User: Here is a nanobody designed against the type I restriction enzyme HsdR N-terminal domain-containing protein of Ornithobacterium rhinotracheale. How does it sit on its target?

Target: MLTPEEWVRQHVLQFLVRSLNYRPESIGTEIPVKINGLPQRADCIVYQKAQPFILCECKKPEVKITQKTMNQILRYNQEICAPWIYLTNGIQHIVAQWHDGEIQFQPFLPENSI

Starting design: QVQLQQSGGGLVQAGGSLRLSCAASGRSLRSATVGWFRQAPGKEREFVGGIDLLGTTITYADSVRGRFTISRDDAKATVYLQMNSLKPEDTAVYYCATPFILNNLRDESQYQIWGQGTQVTVSS

A model of the two together, with the target as the first chain:
């Protein structure tokens, strides 16, 4: 039985593989990370050349994406350092490029360029 | 740098069909949200329909529901608006647009990148 959040996550995974041509084996889910020494789990990381490339965070549809939500993914990315972040609840979508804690919003996610 | 290129408009009799296309120059729309808007002479621009980034949410204005269909061709990276059972009141300039941040497909103010518009004229 899929929870609402898992439904969103599964659609993101399908999209990354089917539409953007990422390989399933390059996508990690529920990846352990430490934030301020405390264990956390990132929802989804797309890897490219064995490095984090896209950090994806999936929320259930009833959770509104706000600045607080954005700040949380940015904290995660201080440790992961993926150059792209994607935050969604299945209704709202935010894509940004990330460099050293600064972001630039983008209308698209990058496609797999092999 | 992204520019949206539109095509497919024209003149058609009531009850007829047209297909509008929206593509991004140098980039694929398969990873972007696309909204369609239209503006009739003397009226404010209004939402027609949209497809979100994932392609899982497709929404239509009540005035076109059941007659218009949005689709996305992943191979060609093109978004289409299929318009069937056209009425004279569908006469307008149609625009495709994409937002940087999507909170609500219907909210025109979120859309930052706009196509130049395509005239659709439906004669009675």
């Amino acid at each position: 039985m899929l929870t609402p959040e898992e439904w969103v996550r599964q659609h993101v995974l399908q999209f990354l593989v089917r539409s953007l041509n990422y390989r399933p084996e390059s996508i990690g889910t529920e990846i352990p990370v430490k934030i301020n020494g405390l264990p956390q789990r990132a929802d989804c990381i797309v890897y490219q050349k064995a490095q984090p490339f896209i950090l994806c965070e999936c929320k259930k549809p009833e959770v509104k994406i706000t600045q607080k939500t954005m700040n949380q993914i940015l904290r995660y990315n201080q440790e992961i350092c993926a150059p792209w972040i994607y935050l969604t609840n299945g209704i709202q979508h935010i894509v940004a490029q990330w460099h050293d804690g600064e972001i630039q919003f983008q209308p698209f996610l990058p496609e797999n360029s092999i | 740098q992204v520019q949206l290129q539109q095509s497919g408009g024209g003149l058609v009799q009531a009850g007829g069909s047209l297909r509008l296309s929206c593509a991004a120059s140098g980039r694929s729309l398969r990873s972007a949200t696309v909204g369609w808007f239209r503006q009739a002479p003397g009226k404010e621009r209004e939402f027609v329909g949209g497809i979100d980034l994932l392609g899982t949410t497709i929404t239509y204005a009540d005035s076109v529901r059941g007659r218009f269909t949005i689709s996305r061709d992943d191979a060609k990276a093109t978004v289409y608006l299929q318009m069937n059972s056209l009425k004279p009141e569908d006469t307008a300039v149609y625009y495709c647009a994409t937002p940087f941040i999507l909170n609500n497909l219907r909210d025109e103010s979120q859309y930052q990148i706009w196509g130049q518009g395509t005239q659709v004229t439906v004669s009675s």

Advisor: CDR2 sets L53 and L54 against target F15, Y86 and H93. In CDR1, R30 forms a salt bridge with target E111, and S31 hydrogen-bonds to the backbone of target L109. In CDR3, F100 rests on target P107, while L102 pairs backbones with target H93. Numbering is sequential along each chain. All structures and binding outcomes here are predictions, with no measurements behind them. Each variant is compared with its parent, the best design so far.

User: Does R30Y with N103G favour binding or disfavour it?

Advisor: It is predicted to disfavour it, so the parent stays. Y30 lies against target S19 instead of pairing with E111, and G103 loses a hydrogen bond to target Q92. Either loss could matter.

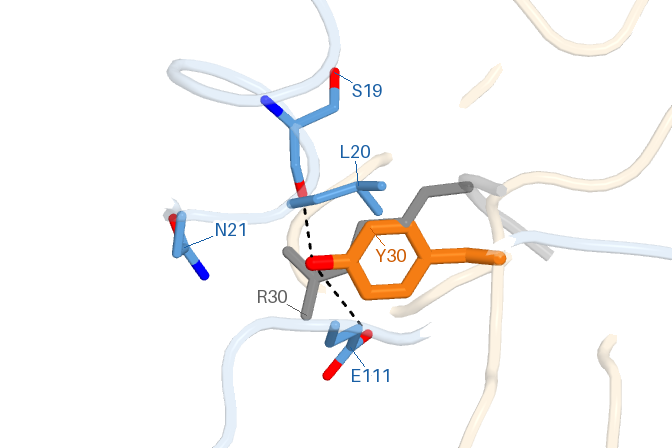
R30Y near target S19 and E111, with the old side chain gray, the new one orange and target residues blue. The close-ups each come from a single predicted structure, whose polar contacts are dashed; the text follows the consensus of the predictions, so the two can differ.

User: With L53F and T56N, would the binder hold on more firmly?

Advisor: No, far less firmly, the prediction says. L53 sat against target F15, Y86 and H93, and T56 against target H11. The variant has no reliable placement, so crowding by phenylalanine is only a guess.

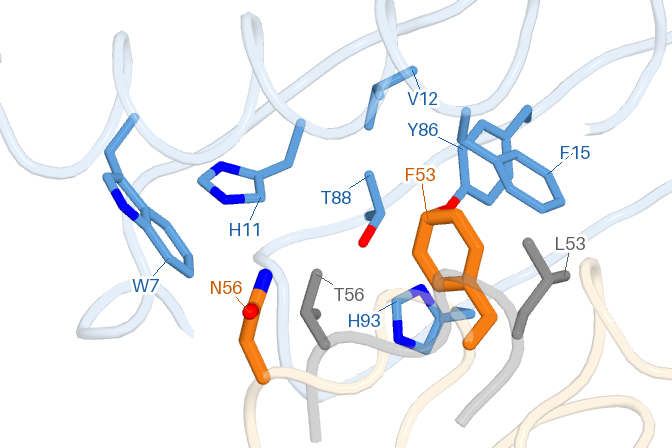
L53F and T56N beside target H11, F15, Y86 and H93.

User: Before I order L53I with F100Y, does it hurt binding?

Advisor: No, it is predicted to help, and becomes the parent. I53 trades target F15 for L109, keeping Y86 and H93. Y100 extends from target P107 to F105 and Q106. That broader packing may help, though neither mutation is isolated.

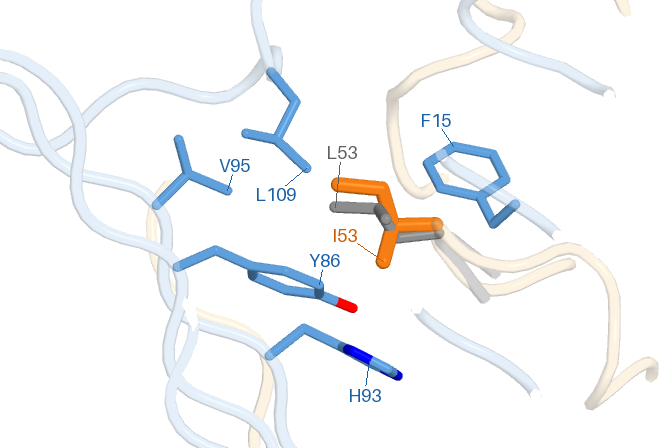
L53I among target F15, Y86, H93 and L109.

User: Say whether S31Y with P99V hurts or helps.

Advisor: It hurts predicted binding badly, leaving no convincing pose. Tyrosine may not fit where the small S31 bonded to the backbone of target L109. P99 only grazed target P107, but could shape CDR3.

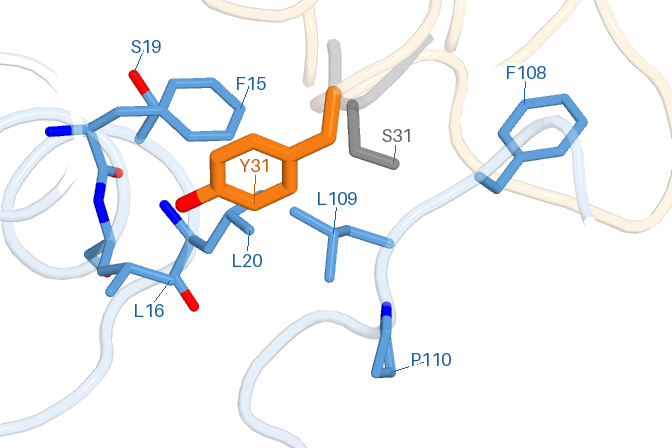
S31Y, overlaid on the parent's pose, near target F15, L20 and L109.

User: After S28G and D52S, how well does it bind?

Advisor: About as well as before, by prediction, so the parent stays. S28 gives up its hydrogen bond to target E111, and D52 its bond to target H93. Those bonds may be dispensable, or offset by new packing of S31 against target F15.

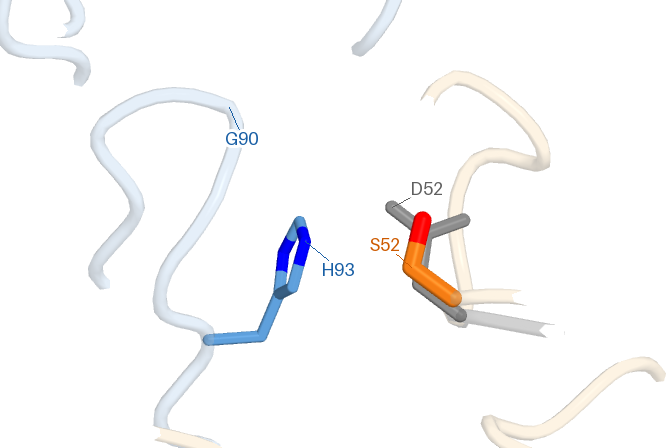
D52S beside target G90 and H93.

User: Does R27I with Q110E favour binding or disfavour it?

Advisor: It favours predicted binding, and both mutations carry forward. Position 27 still meets target F108, and binder position 110 makes no lasting contact either way. S31 gains target F15, while I53 loses target Y86 and L109. These contacts don't explain the gain.

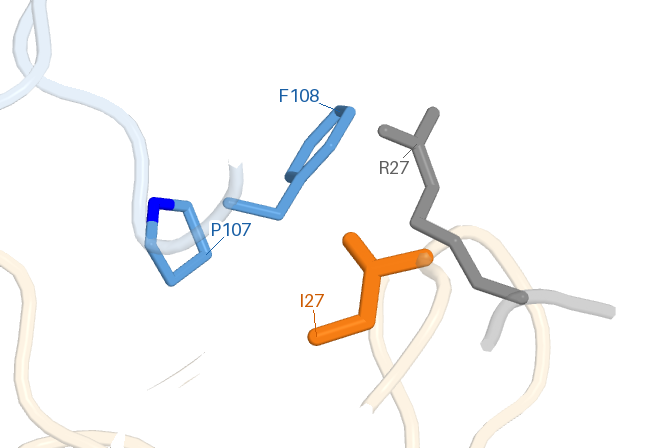
R27I beside target P107 and F108.

User: Would T56E with Y100W give a firmer hold?

Advisor: No, a far weaker one is predicted, with no dependable pose. Tryptophan may be too large for Y100's place along target F105, Q106 and P107, or glutamate may suit target H11 less than compact threonine does.

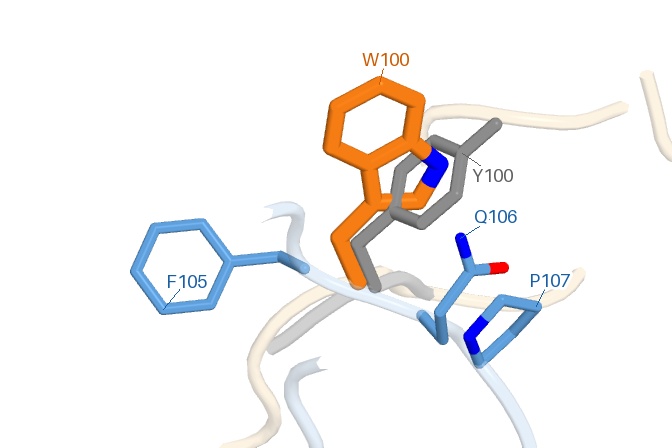
Y100W beside target F105, Q106 and P107.

User: Before S31T with I53F goes on the order sheet, does it hurt?

Advisor: Yes, predicted binding suffers greatly, and the placement is uncertain. Both add bulk, possibly too much: a methyl where S31 bonded to target L109, and a ring where I53 met target F15 and H93.

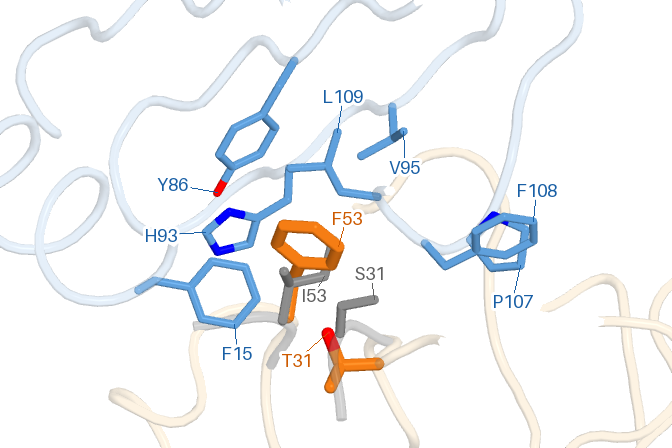
S31T and I53F near target F15, H93 and L109.

User: Say whether I27Y with R30Y hurts or helps.

Advisor: It hurts, in the model. Y27 keeps target F108. Y30 hydrogen-bonds to target S19 and E111 but forfeits the salt bridge, and S31 loses packing against target L20 and L109. Both R30Y variants fall behind, suggesting the positive charge matters.

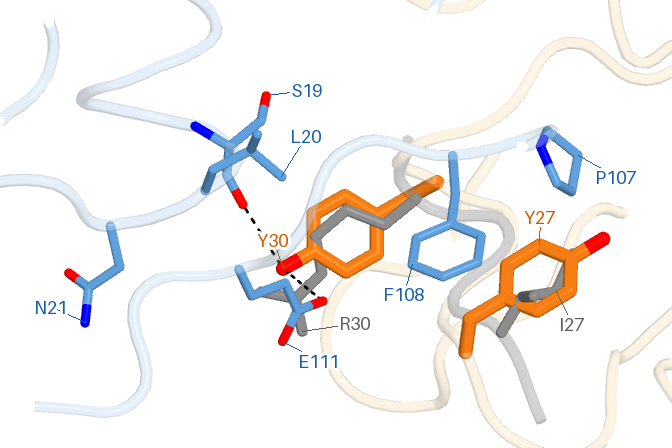
I27Y and R30Y near target S19, L20, F108 and E111.

User: After A32S and L102I, how well does it bind?

Advisor: Far less well, by prediction. Yet S32 adds a hydrogen bond to the backbone of target P107, and I102 preserves leucine's backbone bond and packing with target H93. The contacts leave this drop unexplained.

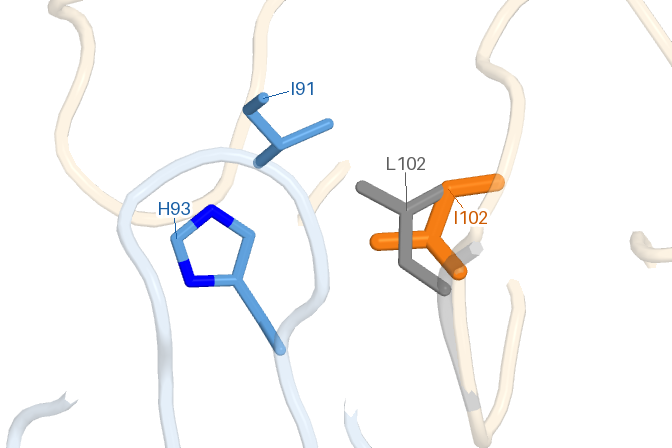
L102I beside target I91 and H93.

User: Does A32I with I53L favour binding or disfavour it?

Advisor: It is predicted to favour it, making this the parent. A32 scarcely reached target P107, whereas I32 meets target F108, as V2 and L29 now do. L53 regains target Y86. S31 loses its bonds to target L109, while S28 pairs backbones with target E111. Wider hydrophobic contact plausibly outweighs the losses.

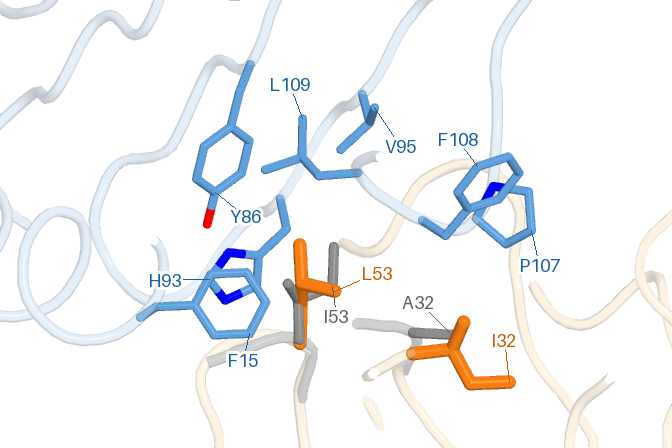
A32I and I53L near target F15, Y86, H93 and F108.

User: With L53T and T56E, would it grip more firmly?

Advisor: No, much less firmly in the prediction, which settles on no clear pose. Threonine offers target F15 and Y86 less hydrophobic surface than leucine, and E56 puts a charge where threonine met target H11. Either could be responsible.

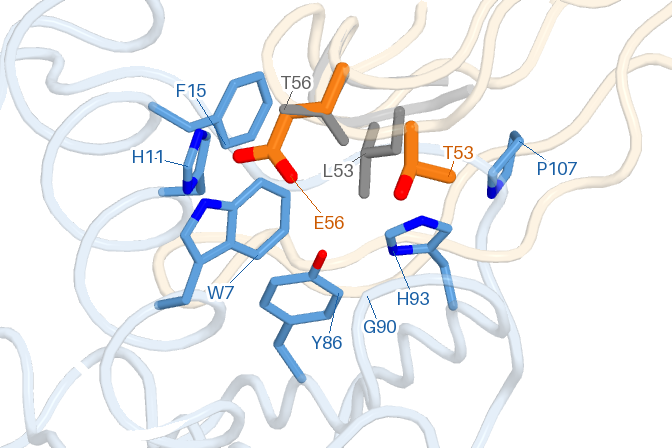
L53T and T56E, overlaid on the parent's pose, near target H11, F15 and Y86.

User: Before I order Y100F with N103E, does it hurt?

Advisor: Yes, predicted binding falls sharply, with no trustworthy pose. Y100 lay along target F105 to P107, and N103 hydrogen-bonded to target Q92. The starting design accommodates F100, so suspicion leans toward the longer, charged E103.

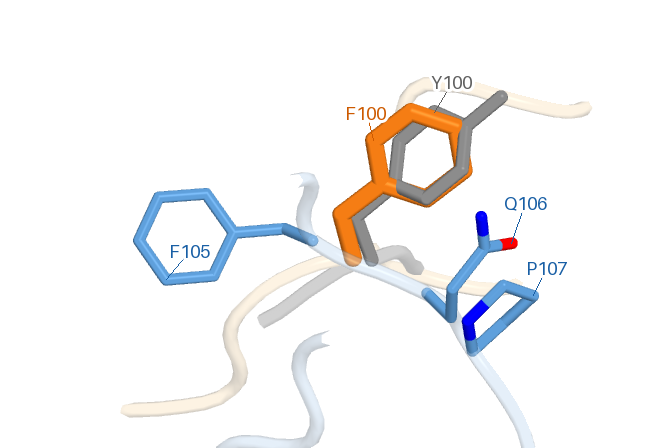
Y100F beside target F105, Q106 and P107.

User: Say whether I27R with L53P hurts or helps.

Advisor: It is predicted to hurt severely, and no pose stands out. I27 only brushed target F108, whereas L53 covered target F15, Y86 and H93. Proline could sacrifice that packing and distort CDR2.

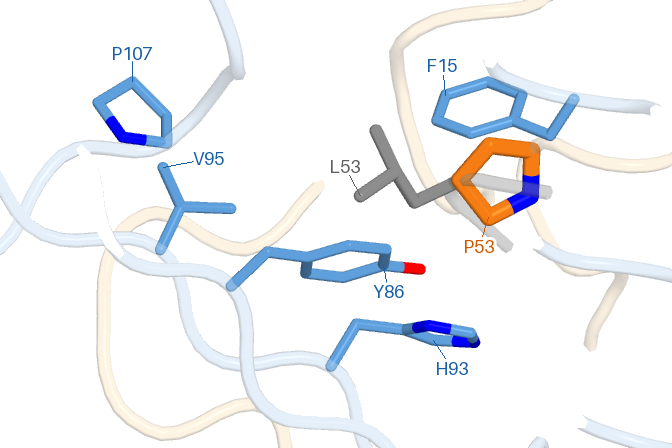
L53P among target F15, Y86 and H93.

User: After L53Q and T56D, how well does it bind?

Advisor: Much less well, the model suggests, and its placement is unresolved. Polar glutamine probably replaces leucine poorly against target F15 and Y86, though aspartate may also disturb the contact with target H11.

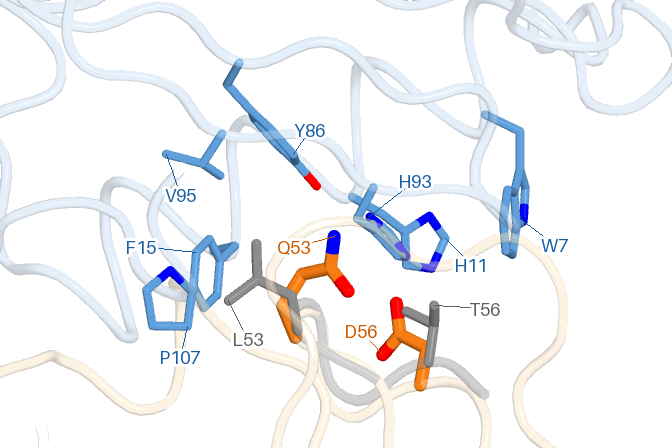
L53Q and T56D, overlaid on the parent's pose, near target H11, F15 and Y86.

User: Does I27R with S28M favour binding or disfavour it?

Advisor: It favours computed binding, and both are kept. M28 retains the backbone bond to target E111 and adds packing against target P110 and E111, a plausible benefit of its longer side chain. R27, like isoleucine, only skims target F108. Its presence here also points to proline as the problem in the I27R and L53P variant.

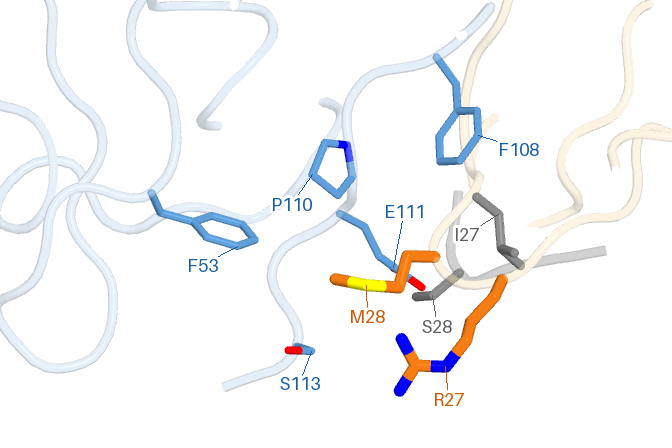
I27R and S28M near target F108, P110 and E111.

User: Would L29F with L53R make it hold more firmly?

Advisor: No, far less firmly, as modelled. F29 keeps leucine's contact with target F108. R53 still meets target F15 and Y86, but loses H93 and bonds to the backbone of target P107. Placing a charge in this hydrophobic patch may cost more than the bond returns.

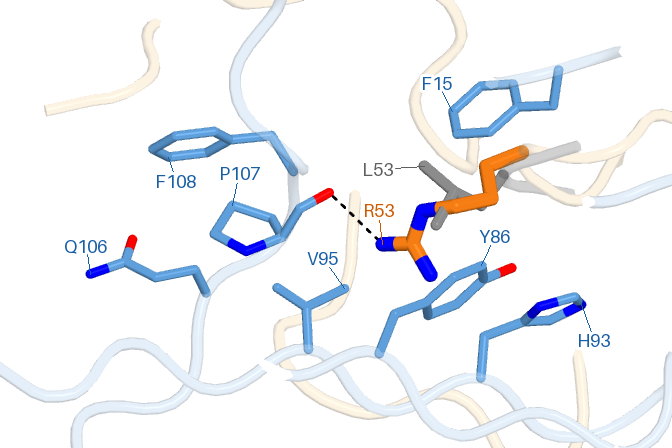
L53R among target F15, Y86, H93 and P107.

User: Before I order L54E with T98N, does it hurt?

Advisor: Yes, a large loss is predicted, without a credible pose. L54 nestled against target H11, V12, F15, Y86 and H93, while T98 hardly reached target P107. Glutamate in that largely nonpolar site is the likelier cause.

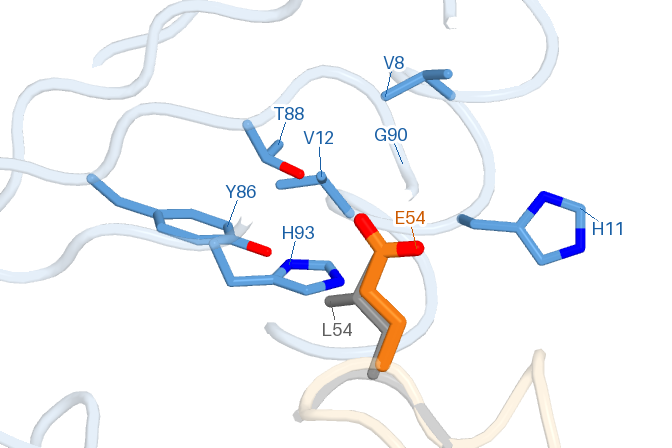
L54E, overlaid on the parent's pose, near target H11, V12, Y86 and H93.

User: Which design comes out best?

Advisor: The I27R and S28M variant, predicted to bind far better than the start. Its net changes are S28M, A32I, F100Y and Q110E.

Its sequence: QVQLQQSGGGLVQAGGSLRLSCAASGRMLRSITVGWFRQAPGKEREFVGGIDLLGTTITYADSVRGRFTISRDDAKATVYLQMNSLKPEDTAVYYCATPYILNNLRDESEYQIWGQGTQVTVSS

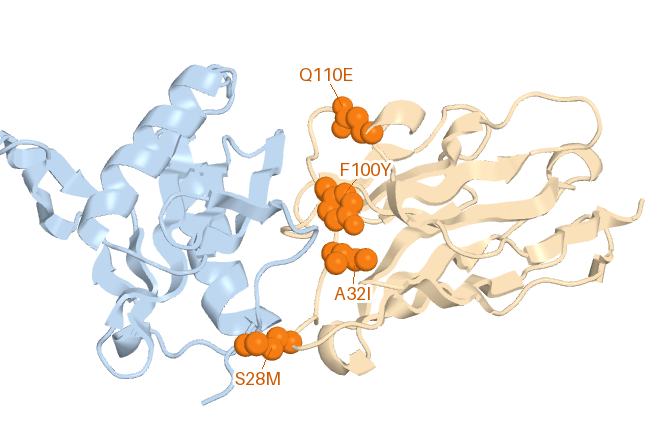
The final complex, with the target pale blue, the binder pale orange and side chains differing from the start as orange spheres.

User: What does this target want from a binder?

Advisor: The predictions favour aliphatic side chains against target F15, Y86 and H93: leucine at binder position 54, and leucine or isoleucine at 53. They also favour packing along target F105 to P110, supplied by the binder's V2, M28, L29, I32, Y100 and I101. Around these, the favoured design keeps R30 paired with target E111, N103 bonded to target Q92, and L102's backbone bonded to target H93.

They disfavour variants with aromatic, polar, charged or proline residues at binder position 53, glutamate at 54 or 103, tyrosine at 30, larger residues at 31, or asparagine or an acid at 56, as well as A32S with L102I. Because every variant changes two residues, each single-position preference remains an inference.